Fitting an antibody to a carrier domain

How does an antibody grip a helical surface where charged glutamates and polar glutamines lie among greasy leucines? Covering a polar group costs it its water, so the binder must offer something in return. That is the problem posed by this carrier domain-containing protein from Bacteroidota. All structures and binding effects here are computed, and none is measured.

Target: MKNQIIEQIRENLLEIIPELEGKIISNDEKLSDIGANSIDRAELIALTLEQLEKEIPRIELAGAQTINELAELIAEK

Starting antibody Fv: VH: EVQLQQSGAELVRPGASVKLSCTASGFRFAFSVMHWVKQRPEQGLEWIGRINPLFDIKRYAPKFQDKATITADTSSNTAYLQLSSLTSEDTAVYYCTREVYKRFPSLYYWGQGTTLTVSS VL: DIQMTQTTSSLSASLGDRVTISCRASQDISNKLNWYQQKPDGTVKLLIYYASNLASGVPSRFSGSGSGTDYSLTISNLEQEDIATYFCQQDYDYPYTFGGGTKLEIK

In silico complex, binder last:
Amino acid sequence: MKNQIIEQIRENLLEIIPELEGKIISNDEKLSDIGANSIDRAELIALTLEQLEKEIPRIELAGAQTINELAELIAEK
Amino acid sequence: EVQLQQSGAELVRPGASVKLSCTASGFRFAFSVMHWVKQRPEQGLEWIGRINPLFDIKRYAPKFQDKATITADTSSNTAYLQLSSLTSEDTAVYYCTREVYKRFPSLYYWGQGTTLTVSS
Amino acid sequence: DIQMTQTTSSLSASLGDRVTISCRASQDISNKLNWYQQKPDGTVKLLIYYASNLASGVPSRFSGSGSGTDYSLTISNLEQEDIATYFCQQDYDYPYTFGGGTKLEIK
């Protein structure tokens, strides 16, 4: 499940930030360093939760700064 | 471009099962929700259900919960609709559709349809 | 389930006419109303999404309007290729549901 969540998050990032196409993105890079601003991150979270049909309050995900951290928190809850 | 190629017409007897297929190209299949729709002349169009291929997350209309099984194979880019315990009520044209995400509707791209005839 | 009603099951019009097809939802669907065209050969195409947005490649003589429970599809300057059945569909809540269709014929 976590690996598929990572795949979906990476796909969603390309959808939200098309400029990332073709770039090497580490799952442990900070989302802010990848180029995701606070609006992009909110959209990323909302889209990913919708796709998983999960209801997780965004405040519970606020501490996640990387793709791995976000996927881990979503997988746990 | 985006193509949804559905399997050919089926003629089957009551009580049997059938598995219809929808092979996709021109988009990343694993990341696209796929839907199935049934059409009969007197009952019109009915949404059967959907599948998220990456997570294998399925949702069915209540009417079809015990009739239909939707599956997907990401290695072959193919969605499937299996119908069990066939009766004359299952005689219909079945469409697969692809959801395009974000600001677009759920039933955006449609396959050509597959005719199923259930006849004794 | 949300019921979608198209009270006109068939409609006959002349080339060049302006026709309007109505669709009513049993509850407010927040403009999550789509229109589809089904040609006689069975081909289905999205025309209008979310009440008023024109789908890619659809001629501008097609337009949608409405809100709440009442929606309309308008076809201006009717052409021979517009012979089809038109369905509305709500995209607001599961299960998604369709109107009964309006068959358009050119006289």

H: and L: mark the antibody's heavy and light chains, and residues without a prefix are the target's. Numbering runs sequentially along each chain. Each trial modifies the current lead, initially the starting antibody.

We begin with H:R50Y and H:F55I, both in CDR-H2. The arginine forms a salt bridge with E53, while the phenylalanine rests against M1, Q4, I5, Q8 and L52. Could these replacements weaken the interaction? Yes, a large loss is predicted. No reliable pose emerges, so we cannot inspect new contacts, but giving up a charge pair and a broad nonpolar contact together may be too costly.

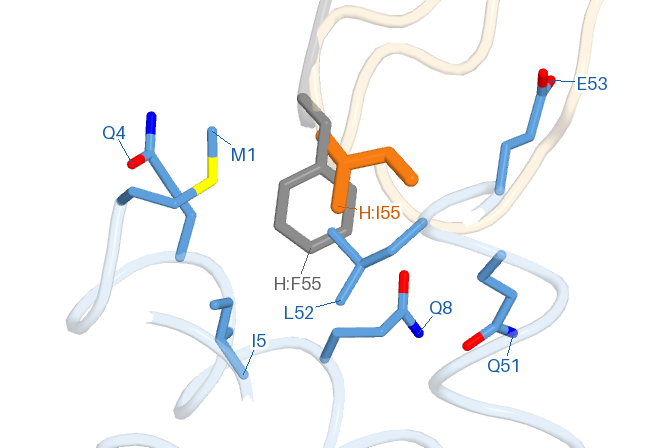
H:F55I overlaid near M1, Q4, I5, Q8 and L52, with the old side chain gray, the new one orange and target residues blue. Each close-up shows one of several predicted models, with close polar atoms joined by dashes; some don't hold up in repeat predictions, and the text doesn't count them.

Now take H:A30R in CDR-H1, where alanine has no lasting contact, with H:F55L at that same patch around L52. Where does this variant land relative to the current lead? About on par in predicted binding, so it is not kept. Arginine pairs with E7, while leucine touches Q4, Q8, Q51 and L52 but misses M1 and I5. A gain and a loss may cancel.

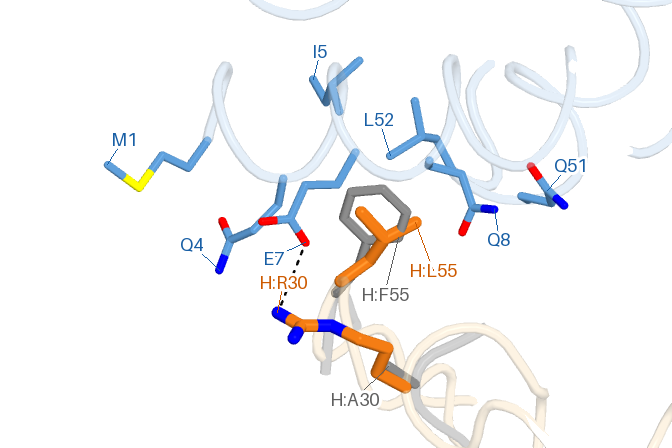
H:F55L and H:A30R with Q4, E7, Q8, Q51 and L52.

Next, H:A30R is paired with H:L54N, replacing a CDR-H2 leucine that lies against Q4 and Q8. Which way does affinity move? Upward, the prediction says, and this becomes the current lead. H:N54 hydrogen-bonds to Q8 and makes backbone hydrogen bonds with Q4, while H:R30 only grazes Q4 and E7. An amide probably suits these glutamines better than leucine, whose side chain cannot hydrogen-bond.

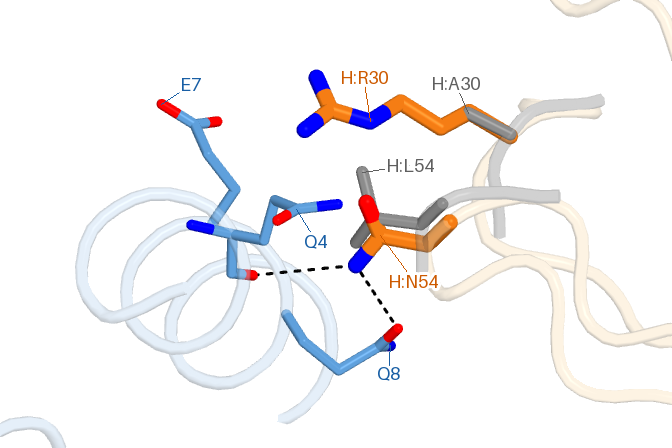
H:L54N and H:A30R with Q4, E7 and Q8.

H:R28 in CDR-H1 forms a salt bridge with E11, and H:R50 now only brushes E53. How would binding shift with H:R28L and H:R50S? It would likely weaken sharply, and no dependable pose is found. Removing two positive charges facing an acidic surface is a plausible cause.

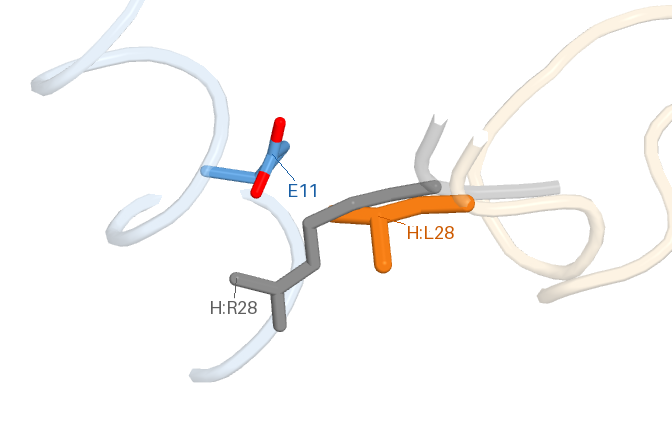
H:R28L with E11.

Consider H:R28K, H:F55L and H:R103Q. The first arginine pairs with E11, the phenylalanine covers the patch from M1 to L52, and the CDR-H3 arginine has no stable partner. What does this trio do to affinity? It is predicted to raise it, and all three join the current lead. Lysine keeps the salt bridge, leucine covers less of the patch, and glutamine finds no partner. H:N52 and H:N54 each lose a backbone hydrogen bond, so the contacts do not explain the gain.

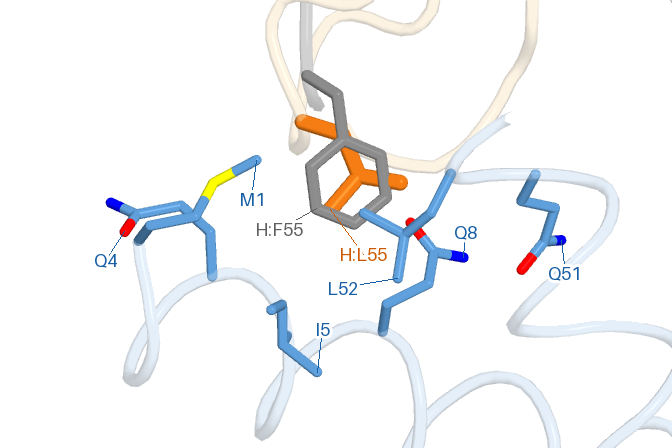
H:F55L with M1, Q4, I5, Q8, Q51 and L52.

H:R30 now leans on E7, and H:L55 on Q4, Q8, Q51 and L52. Do H:R30K and H:L55Y make a better binder? No, a much worse one by prediction, with no trustworthy pose. Since phenylalanine was accommodated at H:55, tyrosine's extra hydroxyl is a suspect, though the lysine may also contribute.

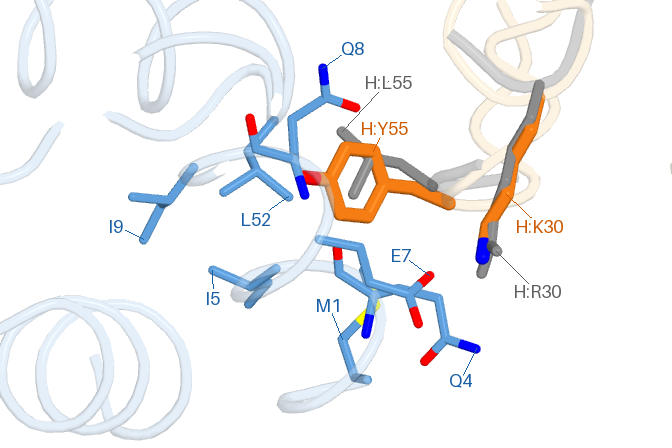
H:L55Y and H:R30K overlaid near M1, Q4, I5, E7, Q8 and L52.

H:F31 in CDR-H1 sits against E7, Q8 and E11, while H:R50 lightly touches E53, and H:N52 skims Q8 and Q51. Could H:F31Y, H:R50Y and H:N52S weaken the interaction? Yes, it likely weakens greatly, and the complex cannot be placed with confidence. The recurring loss of H:R50 suggests that its charge matters even when its contact is slight.

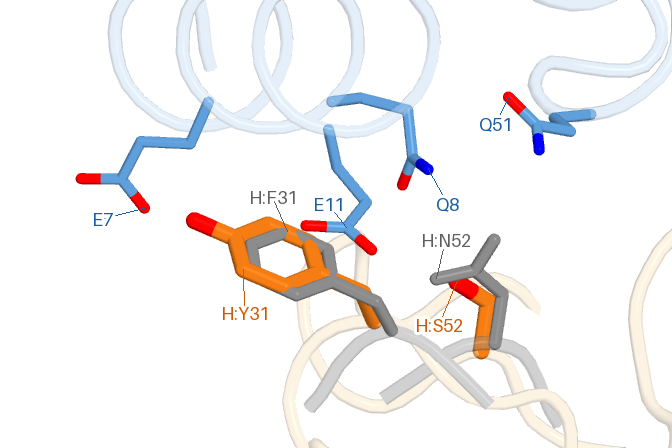
H:F31Y and H:N52S overlaid near E7, Q8, E11 and Q51.

Try H:F31Y, again facing E7, Q8 and E11, with H:I57K and H:R59T in CDR-H2. The isoleucine contacts L52 and E53, and the arginine pairs with E53. Where does this variant land? Far below the current lead in predicted binding, without a credible pose. It sacrifices a nonpolar contact and a salt bridge, so we cannot single out the tyrosine.

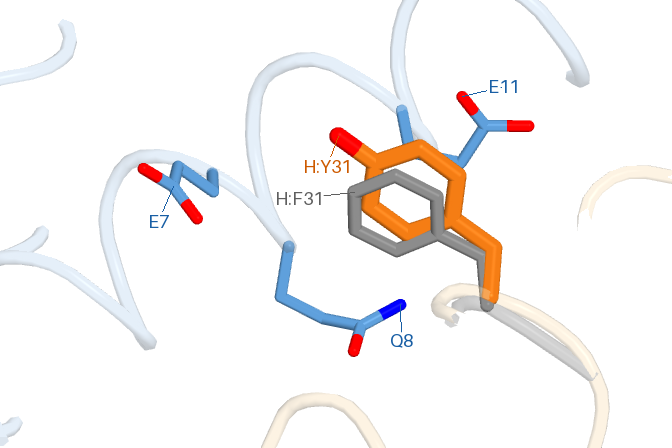
H:F31Y overlaid near E7, Q8 and E11.

Now H:F31Y comes with H:K28T and H:R50M, replacing the lysine paired with E11 and the arginine near E53. In which direction does affinity go? Steeply downward, we expect, and the pose is unresolved. Two lost positive charges could explain this, whatever the added hydroxyl does.

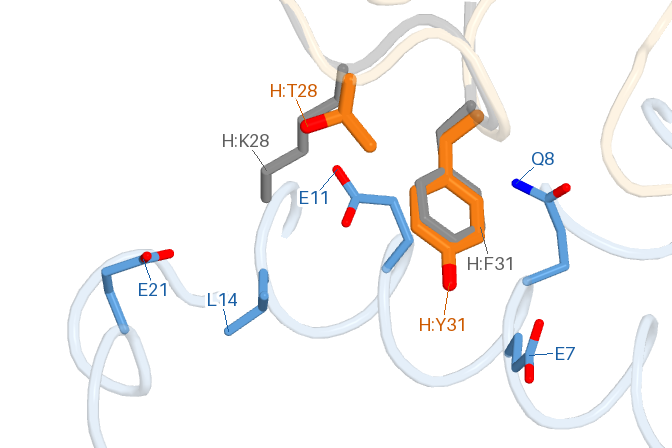
H:F31Y and H:K28T overlaid near E7, Q8 and E11.

H:K28 pairs with E11, H:N52 skims Q8 and Q51, and H:Y101 in CDR-H3 lies against E15 and L47. How would binding shift with H:K28R, H:N52K and H:Y101S? Probably hardly at all, so the current lead stands. Arginine retains the E11 bridge, and H:K52 bonds to E53 and the Q51 backbone. These new bonds may offset the lost tyrosine contacts and H:I57's withdrawal from E53.

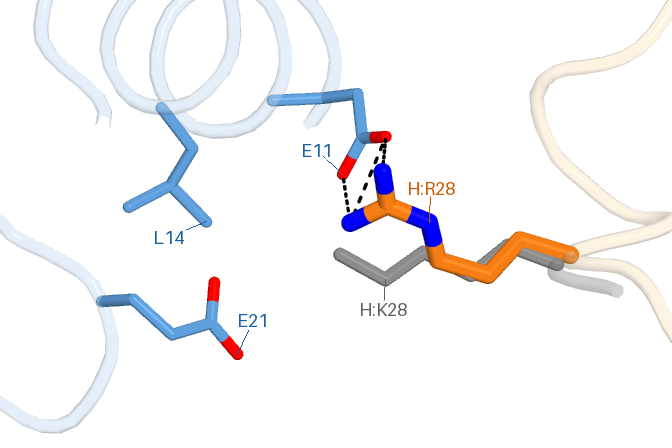
H:K28R with E11, L14 and E21.

H:E99Q, H:Q103S and H:S106Y replace CDR-H3 residues with no persistent target contact. What do they do to affinity? They raise it greatly in the prediction, and all enter the current lead. H:Q99 hydrogen-bonds to E50 and the H:S103 backbone to E43, while H:Y106 has no steady partner. Elsewhere, H:R50 engages E50, H:F31 gains a backbone bond with Q8, and H:V33 meets Q51, although H:L55 and H:Y101 shed some contacts. Removing a negative charge near E50 plausibly relieves repulsion, but no replacement is tested alone.

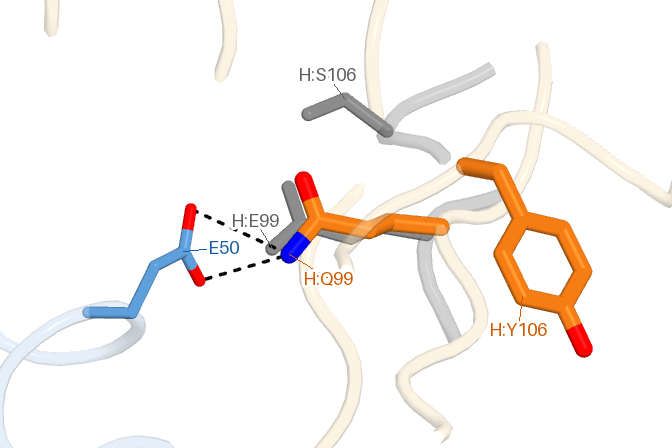
H:E99Q and H:S106Y in overlay, with E50.

H:K28 still pairs with E11, and H:N54 hydrogen-bonds to Q4 and Q8. Do H:K28H and H:N54H make a better binder? No, a worse one is predicted. H:H28 offers E11 only packing and a hydrogen bond, H:H54 keeps Q4 but trades Q8 for E7, and H:N52 releases the Q51 backbone. Histidine is mostly neutral, so it is probably a poor substitute for lysine's charge.

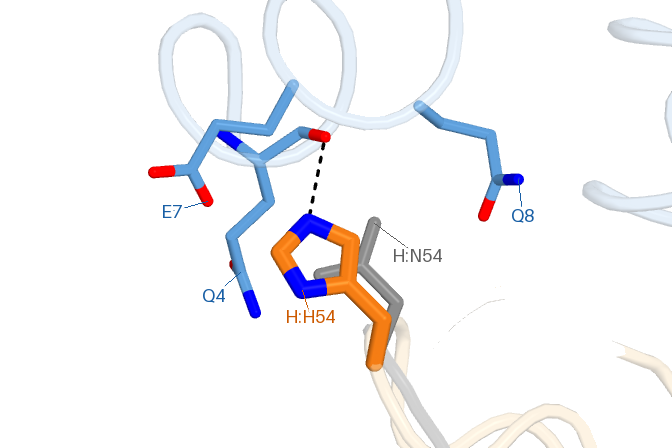
H:N54H with Q4, E7 and Q8.

H:R30 now forms a salt bridge with E7, H:L55 touches Q4 and L52, and L:Y94 in CDR-L3 grazes E50 and E53. Could H:R30F, H:L55R and L:Y94L weaken the interaction? Yes, severely by prediction, leaving no convincing pose. Removing E7's partner while pushing a charge against L52 seems a poor match at both sites.

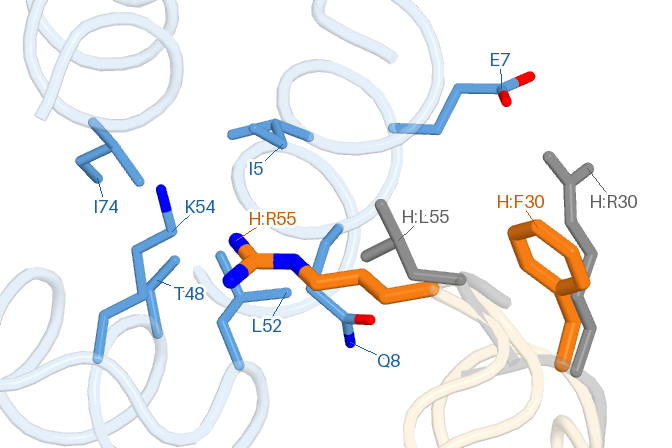
H:L55R and H:R30F overlaid near I5, E7, Q8 and L52.

H:R50 now bridges E50 and E53, the H:S103 backbone bonds to E43, and H:P105 in CDR-H3 rests on E50. Where do H:R50S, H:S103D and H:P105Y land us? Far below the current lead in modelled binding. Tyrosine reaches L47 and E50, but serine scarcely meets E53, aspartate sits close to E43, and H:N52 and H:Q99 lose their hydrogen bonds. Lost salt bridges and like-charge repulsion probably outweigh the added packing.

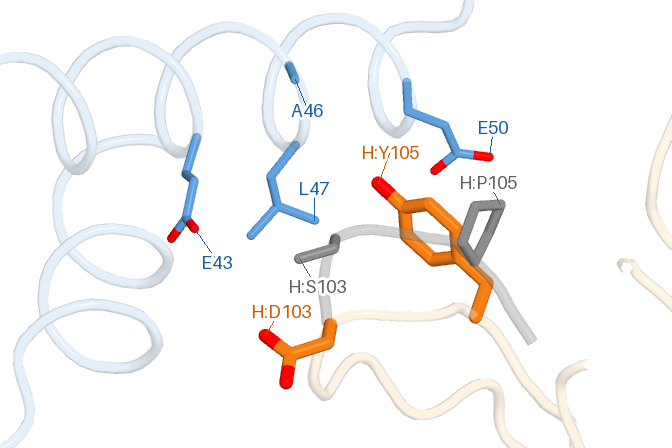
H:P105Y and H:S103D with E43, A46, L47 and E50.

Take H:L55W, H:Q99N and L:Y94W. The leucine contacts Q4 and L52, the glutamine bonds to E50, and the tyrosine brushes E50 and E53. Which way does affinity move? It likely drops a long way. H:W55 spreads over M1, Q4, I5 and L52 and bonds to Q8, and H:S103 gains a bond to E43. However, H:N54 loses its hydrogen bonds, the shorter H:N99 hardly reaches E50, and L:W94 makes no lasting contact. The bulky ring at H:55 may dislodge its neighbor.

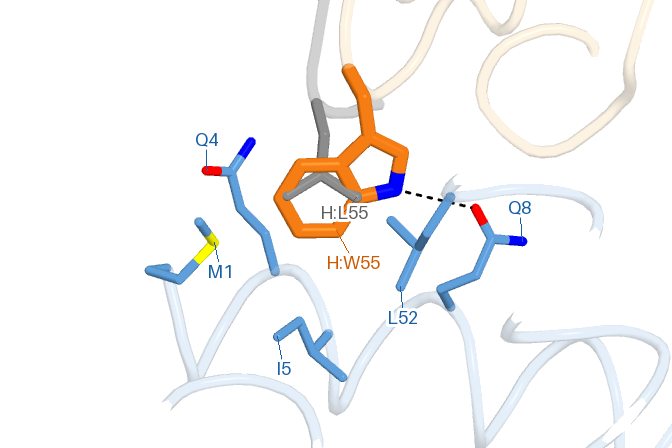
H:L55W with M1, Q4, I5, Q8 and L52.

The best design is therefore the current lead, predicted to bind far better than the start, with a confidently modelled interface. It carries H:R28K, H:A30R, H:L54N, H:F55L, H:E99Q, H:R103S and H:S106Y.

Final antibody: VH: EVQLQQSGAELVRPGASVKLSCTASGFKFRFSVMHWVKQRPEQGLEWIGRINPNLDIKRYAPKFQDKATITADTSSNTAYLQLSSLTSEDTAVYYCTRQVYKSFPYLYYWGQGTTLTVSS VL: DIQMTQTTSSLSASLGDRVTISCRASQDISNKLNWYQQKPDGTVKLLIYYASNLASGVPSRFSGSGSGTDYSLTISNLEQEDIATYFCQQDYDYPYTFGGGTKLEIK

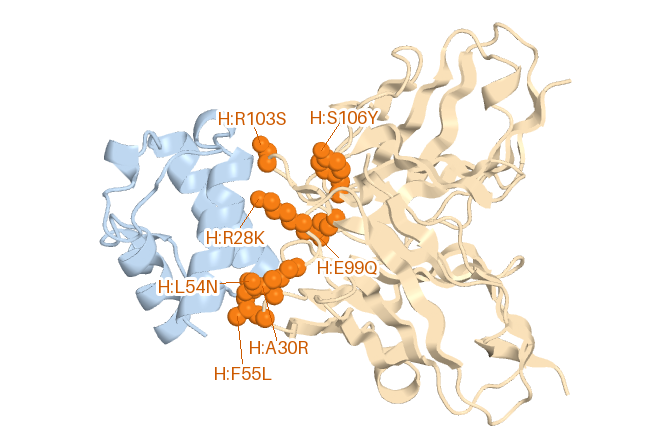
The final complex, with the target pale blue, the binder pale orange and side chains that differ from the start as orange spheres.

So what does this target want? The heavy chain carries the interface, and the predictions favor positive charges facing the glutamates: lysine or arginine at H:28 for E11, and arginine at H:30 for E7, H:50 for E50 and E53, and H:59 for E53. They favor neutral polar residues at H:54 for Q4 and Q8, at H:99 for E50, and at H:103 beside E43. Packing comes from phenylalanine at H:31, leucine or phenylalanine at H:55, and isoleucine at H:57, supported by H:V33, H:Y101 and H:P105.

Because the replacements came in groups, each warning is an inference. The predictions argue against removing H:R50, placing acids near E43 or E50, using tyrosine at H:31, and putting a charge or a ring larger than phenylalanine's at H:55.